# Minibinder designs against a bacterial DUF2321 domain-containing protein

Target sequence: MSSFDIAQICLNGHVINDTYVKYPETNQKYCDKCGEKTIISCQNCHTDIRGYQYFENVISMSMVEPPSFCHECGKPYPWTEEKMAAAMELADLLDELTEQEKDDLKKSLDELVKDGPRTVVAATKFKRILSKTGPEIATGFKDILVDVVSETVKKSIWG

Starting binder sequence: GIDQEPLQILRKMVNRDMPYEVAKRILILLMIAETFVEKGDLKYALKALKKGKKIAEDYLREYGTKEALKGHQYMLDLIINEVKRMQ

Computed backbone of the complex, before any changes:
């Protein structure tokens, strides 16, 4: 049987402590990397953010990655919301694209982050639309999205 | 890169003079502009700054004071002109 500790994560998505309950020595009100406030729960439904997973007779030494969505209510965490908002603002700047292409790009962003059954189709569409832009734009989207999309998506879009 | 002193002043003004949802959009556009200056793409840096300026102007013309509007225009024009000179 396994159980979860609580993760303490700043609003920018830096994991402060993934053993908030068991080893509270490193708990912090503010992130020492970026200065933002830390949270331990979903801001919509208040469910604890899943931290370190305890398995009987197993020890993991790696810190958890910040989750993109709450496992209980499905709402994006604040760091996911901010990166989605940034990607959408960048999409709105692209004069090379028609309004339909901008809308298609924004819709594909949602599917890319959710990493679901439509993600491969979304990645293909996203890459096709980005082919109308320069390499600086493609890299700009990568810098925004790198922490909220899967390695498969990153490889599919940016190689 | 973009001079940090006027940029920090502008961030404080944006957070002071605007509600969260408006301020957030402008702050994101400032971040995008900084990113594109670092990448050497001044075209998109300027587009982001000019869009941020329009959002601030649209809000402040309707809901702000004339003093706040002029202050935001001045600070954004300072930064825009700095980026134009990097040419």
């Amino acid at each position: 049987m396994s159980s979860f500790d609580i993760a303490q994560i700043c609003l920018n998505g830096h994991v402060i402590n993934d053993t908030y309950v068991k080893y509270p020595e490193t708990n912090q009100k503010y992130c020492d990397k970026c200065g933002e406030k830390t949270i331990i729960s979903c801001q919509n439904c208040h469910t604890d953010i899943r931290g370190y997973q305890y398995f009987e007779n197993v020890i993991s030494m790696s810190m958890v990655e910040p989750p993109s969505f709450c496992h209980e209510c499905g709402k994006p965490y604040p760091w996911t919301e901010e990166k989605m908002a940034a990607a959408m603002e960048l999409a709105d700047l692209l004069d090379e694209l028609t309004e339909q292409e901008k809308d298609d790009l924004k819709k594909s962003l949602d599917e890319l982050v959710k990493d679901g059954p439509r993600t491969v189709v979304a990645a293909t569409k996203f890459k096709r639309i980005l082919s109308k832009t320069g390499p600086e734009i493609a890299t700009g989207f990568k810098d925004i999205l790198v922490d909220v999309v899967s390695e498969t998506v990153k490889k599919s879009i940016w190689g | 890169g973009i001079d940090q002193e006027p940029l920090q002043i502008l961030r404080k003004m944006v957070n002071r003079d605007m509600p969260y949802e408006v301020a957030k959009r402008i702050l994101i556009l400032l971040m995008i502009a900084e990113t594109f200056v670092e990448k050497g793409d001044l075209k998109y840096a300027l587009k982001a700054l000019k869009k941020g300026k329009k959002i601030a102007e649209d809000y402040l013309r309707e809901y702000g004071t004339k003093e706040a509007l002029k202050g935001h225009q001045y600070m954004l024009d300072l930064i825009i002109n700095e980026v134009k000179r990097m040419q």

All structures and outcomes here were computed, so each comparison rests on a prediction rather than a measurement.

## Helices 2 and 3

The predicted binding outcome for I28→Q with L29→Y, compared with the starting binder, was a large loss. On binder helix 2, I28 had rested against target A85, A86 and E89, and L29 against target L93. The variant could not be placed reliably, perhaps because a polar amide and a bulky ring suited this largely nonpolar patch poorly.

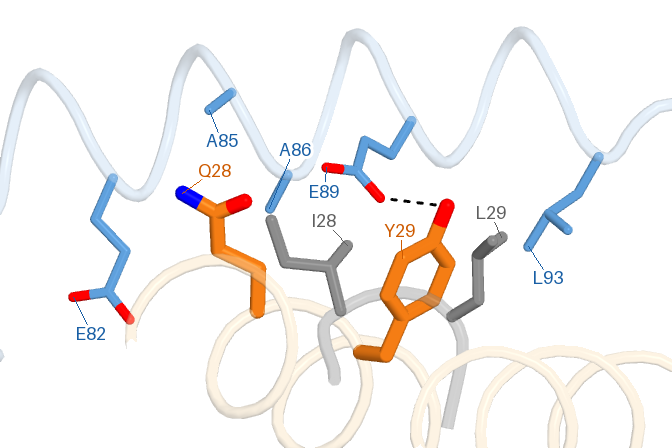
I28→Q and L29→Y, with old side chains in gray, new ones in orange, and target residues including A85, A86, E89 and L93 in blue. Each close-up shows one of several predicted models, with close polar atoms joined by dashes; the text follows the consensus of the predictions, so the two can differ.

Modelling suggested that Y20→W with K51→T hindered recognition of the target. Y20 had only grazed target E82, and W20 found no lasting partner. On helix 3, T51 still touched target L93 but lacked the lysine's salt bridges to E89 and D92, a plausible source of the loss.

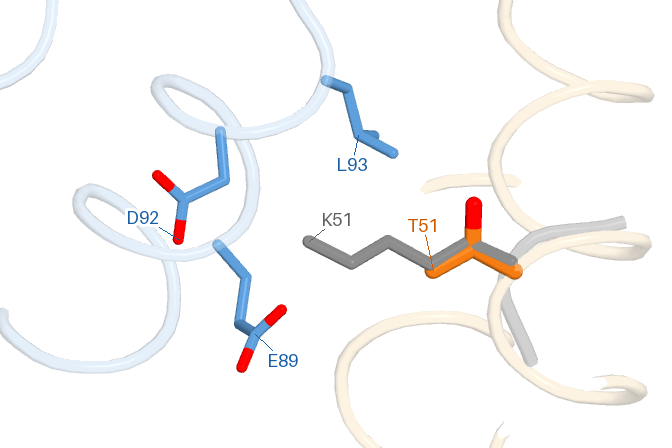
K51→T beside target E89, D92 and L93.

In the design with I28→G and I32→V, predicted recognition was greatly improved, and it became the parent sequence. G28 only skimmed target A85, A86 and E89, while V32 sat against A86 and L90 instead of E89, L90 and L93. Binder Y20 gained a hydrogen bond to target E81, though Y44 lost one to target E96. The smaller side chains may have let the helices settle closer together.

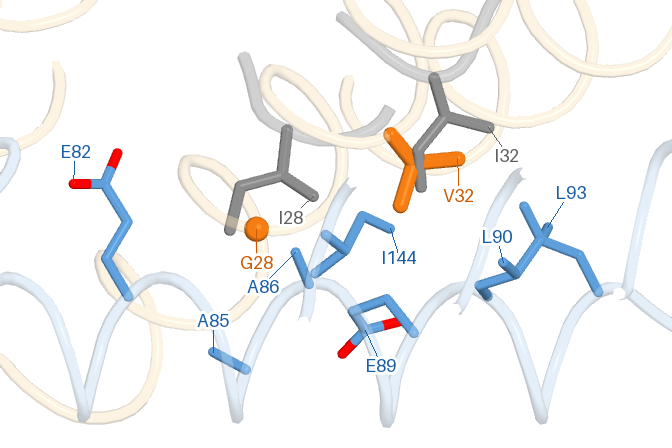
I28→G and I32→V facing target A85, A86, E89, L90 and L93.

With G28→W and D41→W in place, predicted binding was far weaker than for the parent sequence. The loop edit removed a negative charge near target E136, but no dependable arrangement of the complex emerged. Tryptophan at 28 probably crowded the target helix, although its effect was not isolated.

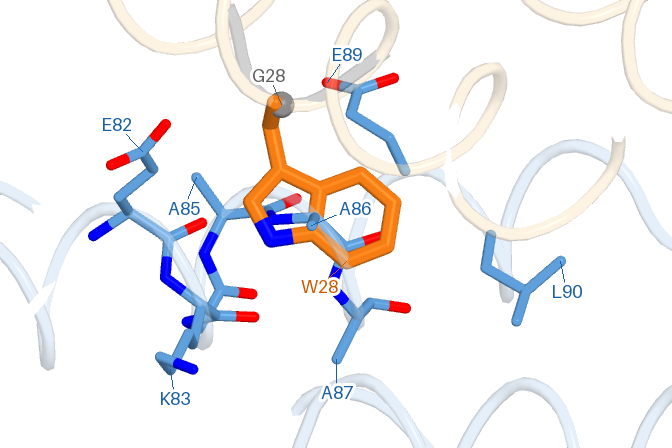
G28→W laid onto the parent's pose, near target E82, A85, A86 and E89.

The computed outcome for M31→L with T35→Y, relative to the parent sequence, was a loss. L31 kept target E82 and A86 but no longer reached K83, and Y35 lay against target D143 instead of I144. Nearby, binder K39 lost its hydrogen bond to target T139, suggesting that the larger ring disturbed its neighbours.

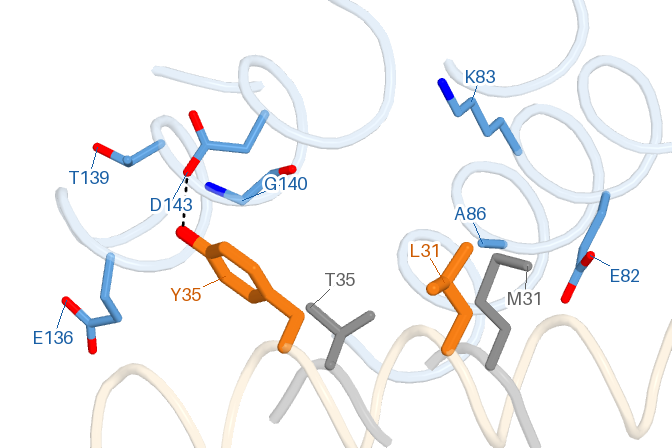
M31→L and T35→Y with target E82, K83, A86 and D143.

Predictions indicated that R25→H with A48→M severely hindered recognition. R25 had formed a salt bridge with target E89, and A48 on helix 3 had just brushed target L93. The variant had no trustworthy placement, so lost charge pairing and crowding by methionine remained only possible causes.

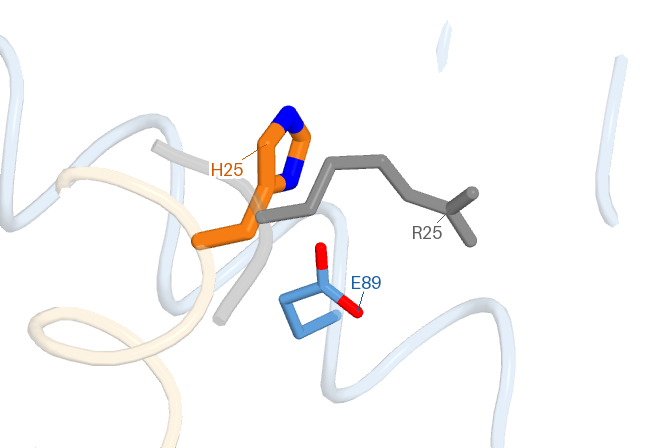
R25→H opposite target E89.

## Helices 1 and 2

In the design with N15→R and M31→I, modelled recognition improved, and both edits were carried forward. N15 on binder helix 1 had lacked a stable partner, whereas R15 formed salt bridges with target E36 and E82, hydrogen-bonded to N12 and touched L11. Binder K12 also gained contact with target G35 and E36. Because I31 kept the methionine's partners, the long, positive arginine seemed the likelier contributor.

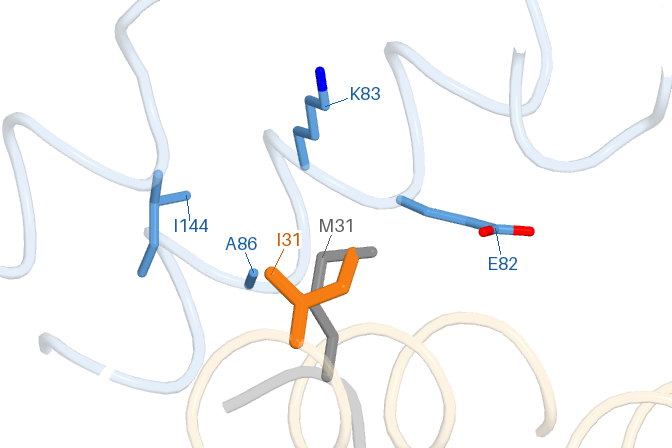
M31→I against target E82, K83, A86 and I144.

With K24→R and L29→H in place, binding was predicted to be far weaker. R24 lacked the lysine's salt bridge to target E81 and merely grazed A85, so keeping the charge did not preserve the pairing. H29 still touched target E89, but with a more polar side chain. Binder K12 also lost its hydrogen bond to the backbone of target G35.

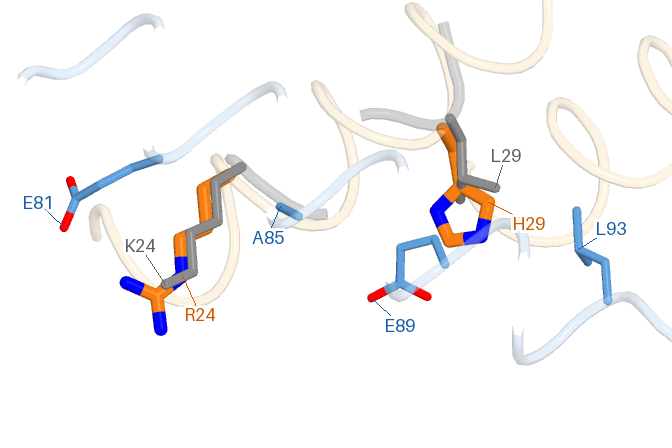
K24→R and L29→H near target E81, A85, E89 and L93.

The predicted outcome for Q8→N with K12→R was a gain, making this design the parent sequence. The shorter N8 stayed against target C34 but gave up a hydrogen bond to target N12. Binder R12 still lay along target G35 and E36, with its hydrogen bond moved from the backbone of G35 to that of C34. These small shifts did not clearly explain the gain.

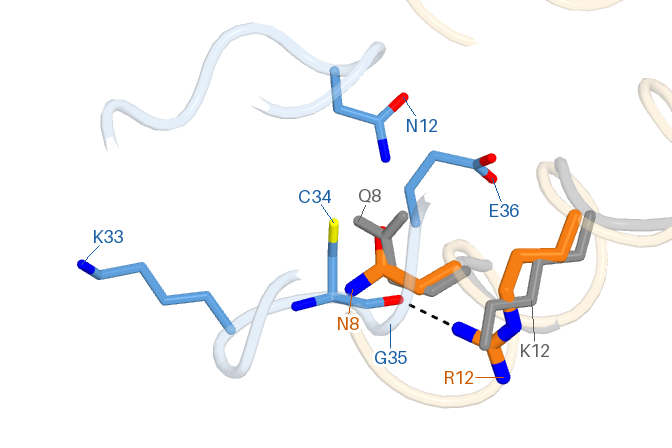
Q8→N and K12→R beside target N12, C34, G35 and E36.

Modelling suggested that R12→E with I31→W strongly hindered recognition. Binder E12 lost hold of the target's C34 to E36 loop, plausibly repelled by E36. The bulky W31 gave up target A86 and reached target N12, to which binder R15 no longer hydrogen-bonded.

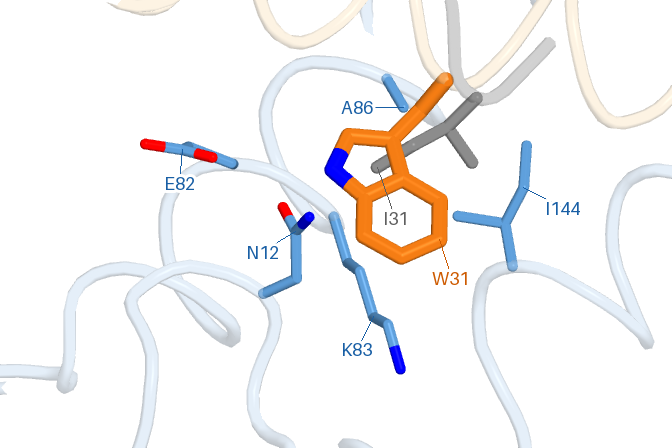
I31→W among target N12, E82, K83 and A86.

## Along helix 2

In the design with R25→M and F36→N, predicted recognition was much poorer than in the parent sequence. M25 could not form the salt bridge to target E89. F36 had nestled against target L90, I137 and G140, whereas N36 scarcely reached the first two. A small polar side chain probably left this hydrophobic patch poorly covered.

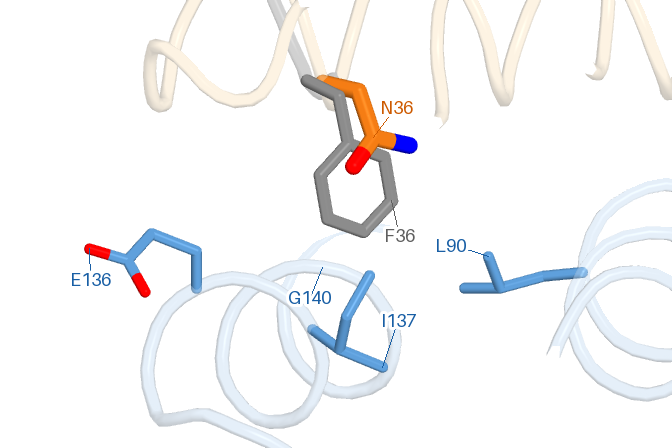
F36→N facing target L90, E136, I137 and G140.

With Y20→Q and F36→M in place, computed binding was about the same, and the parent sequence was kept. Q20 lacked the tyrosine's hydrogen bond to target E81. M36 lost target I137 and G140 but held on to L90, suggesting that a flexible hydrophobic side chain could stand in for the ring.

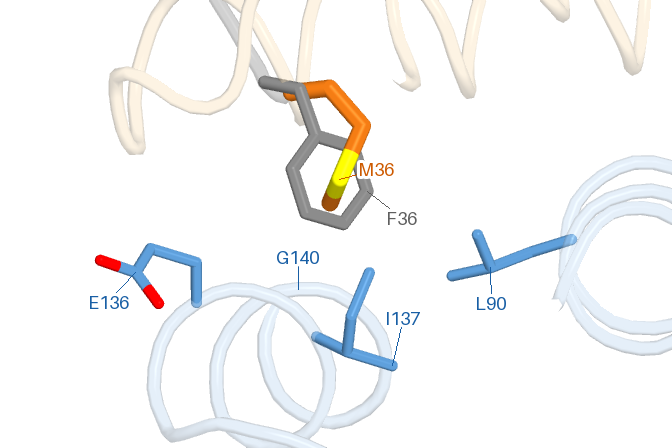
F36→M facing target L90, E136, I137 and G140.

The modelled outcome for G28→V with L29→N was a large loss. V28 pressed against target A85, A86 and E89, and N29 added a hydrogen bond to E89. Elsewhere, binder R12, R15 and Y20 lost interactions with target E36, L11 and E81, respectively. Valine may have propped the helices apart, consistent with the poorer showing of designs with isoleucine, glutamine or tryptophan there.

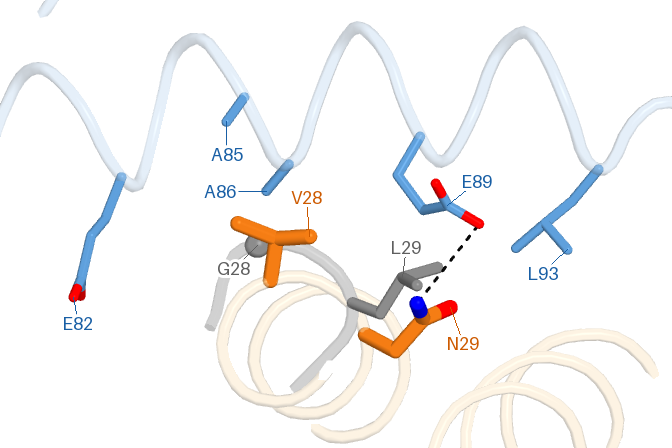
G28→V and L29→N against target A85, A86, E89 and L93.

Predictions indicated that Y20→T with K39→Y left recognition essentially unchanged, and neither edit was kept. T20 no longer reached target E81. Y39 exchanged the salt bridge to target D143 for a hydrogen bond and packing, and still touched T139, which may have offset the missing charge.

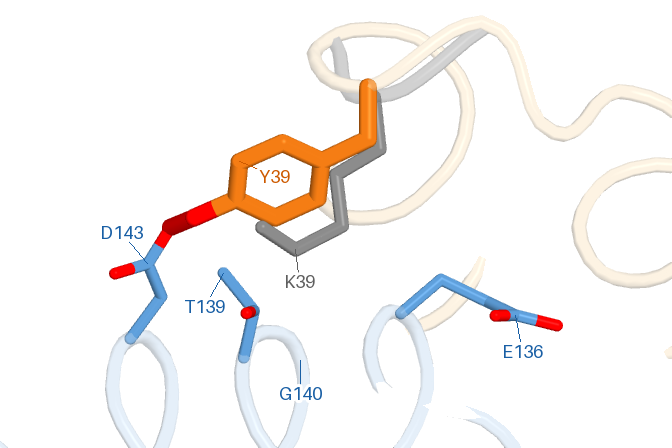
K39→Y near target T139, G140 and D143.

In the design with L27→K and T35→I, predicted recognition roughly equalled that of the parent sequence, which was retained. K27 gained a salt bridge to target E82 while binder R15 lost its own, so one pairing may simply have replaced another. I35 kept target I144 and traded G140 for D143.

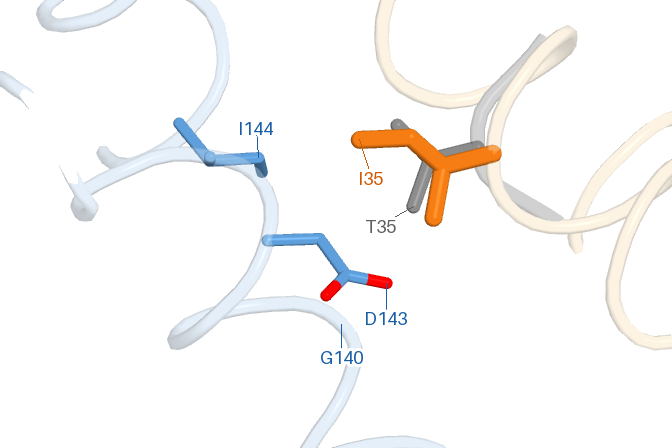
T35→I beside target G140, D143 and I144.

## Charged positions on helices 1, 2 and 4

With R12→Q and D77→N in place, expected binding was about the same, and the parent sequence stood. Q12 only brushed target C34, G35 and E36, without the arginine's backbone hydrogen bond, so that bond appeared dispensable. Position 77 on helix 4 had no lasting contact with the target in either form.

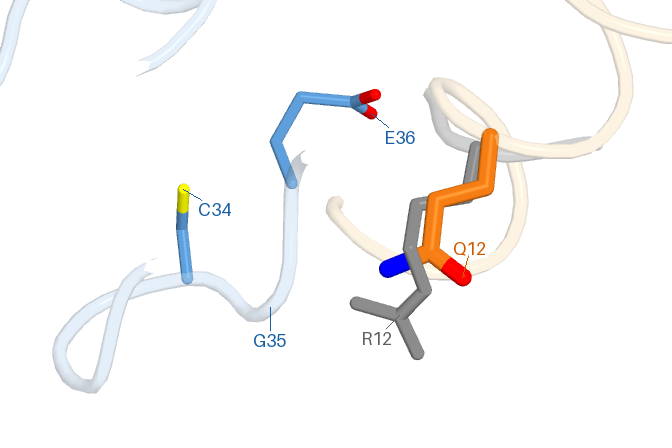
R12→Q alongside target C34, G35 and E36.

The predicted outcome for R25→K with K66→E was a wash, and neither edit was carried forward. K25 stayed positive but hardly reached target E89, suggesting that the arginine's salt bridge was not essential. Position 66 on helix 4 did not steadily engage the target before or after.

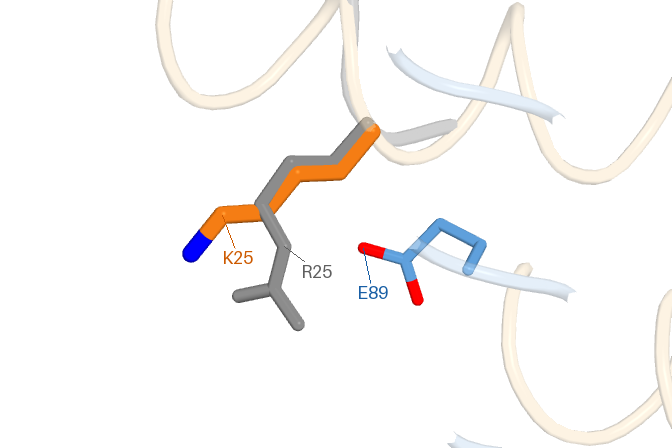
R25→K opposite target E89.

## The interface as a whole

The best design carried Q8→N, K12→R, N15→R, I28→G, M31→I and I32→V, and was predicted to bind far better than the starting binder.

Best sequence: GIDQEPLNILRRMVRRDMPYEVAKRILGLLIVAETFVEKGDLKYALKALKKGKKIAEDYLREYGTKEALKGHQYMLDLIINEVKRMQ

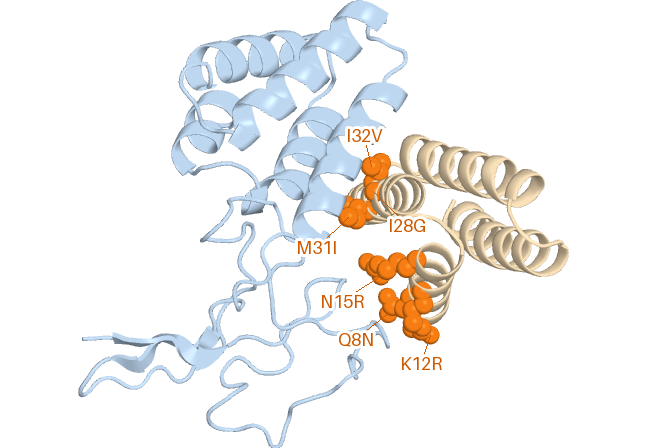
The whole final complex, with the target in pale blue, the binder in pale orange and side chains that differ from the start as orange spheres.

Since edits came in pairs, preferences at single positions are inferences. The predictions favored a close-fitting helix 2, with glycine at 28 and valine at 32 over target A85, A86 and L90. Around them, they favored hydrophobic side chains: leucine at 29, isoleucine at 31, and phenylalanine or methionine at 36. Binder Y44 extended this surface onto target L94 and I137.

The predictions also favored positive side chains facing the target's acidic residues: binder R15 with target E36 and E82, K24 with E81, R25 and K51 with E89, and the unedited K47 with D95. Glutamine at 12, glutamine or threonine at 20, lysine at 25 and tyrosine at 39 were tolerated. The features to avoid, judging from the poorer designs, were anything larger than glycine at 28, bulky rings at 31 or 35, a small polar residue at 36, a negative charge at 12, and loss of the positive charge at 25 or 51.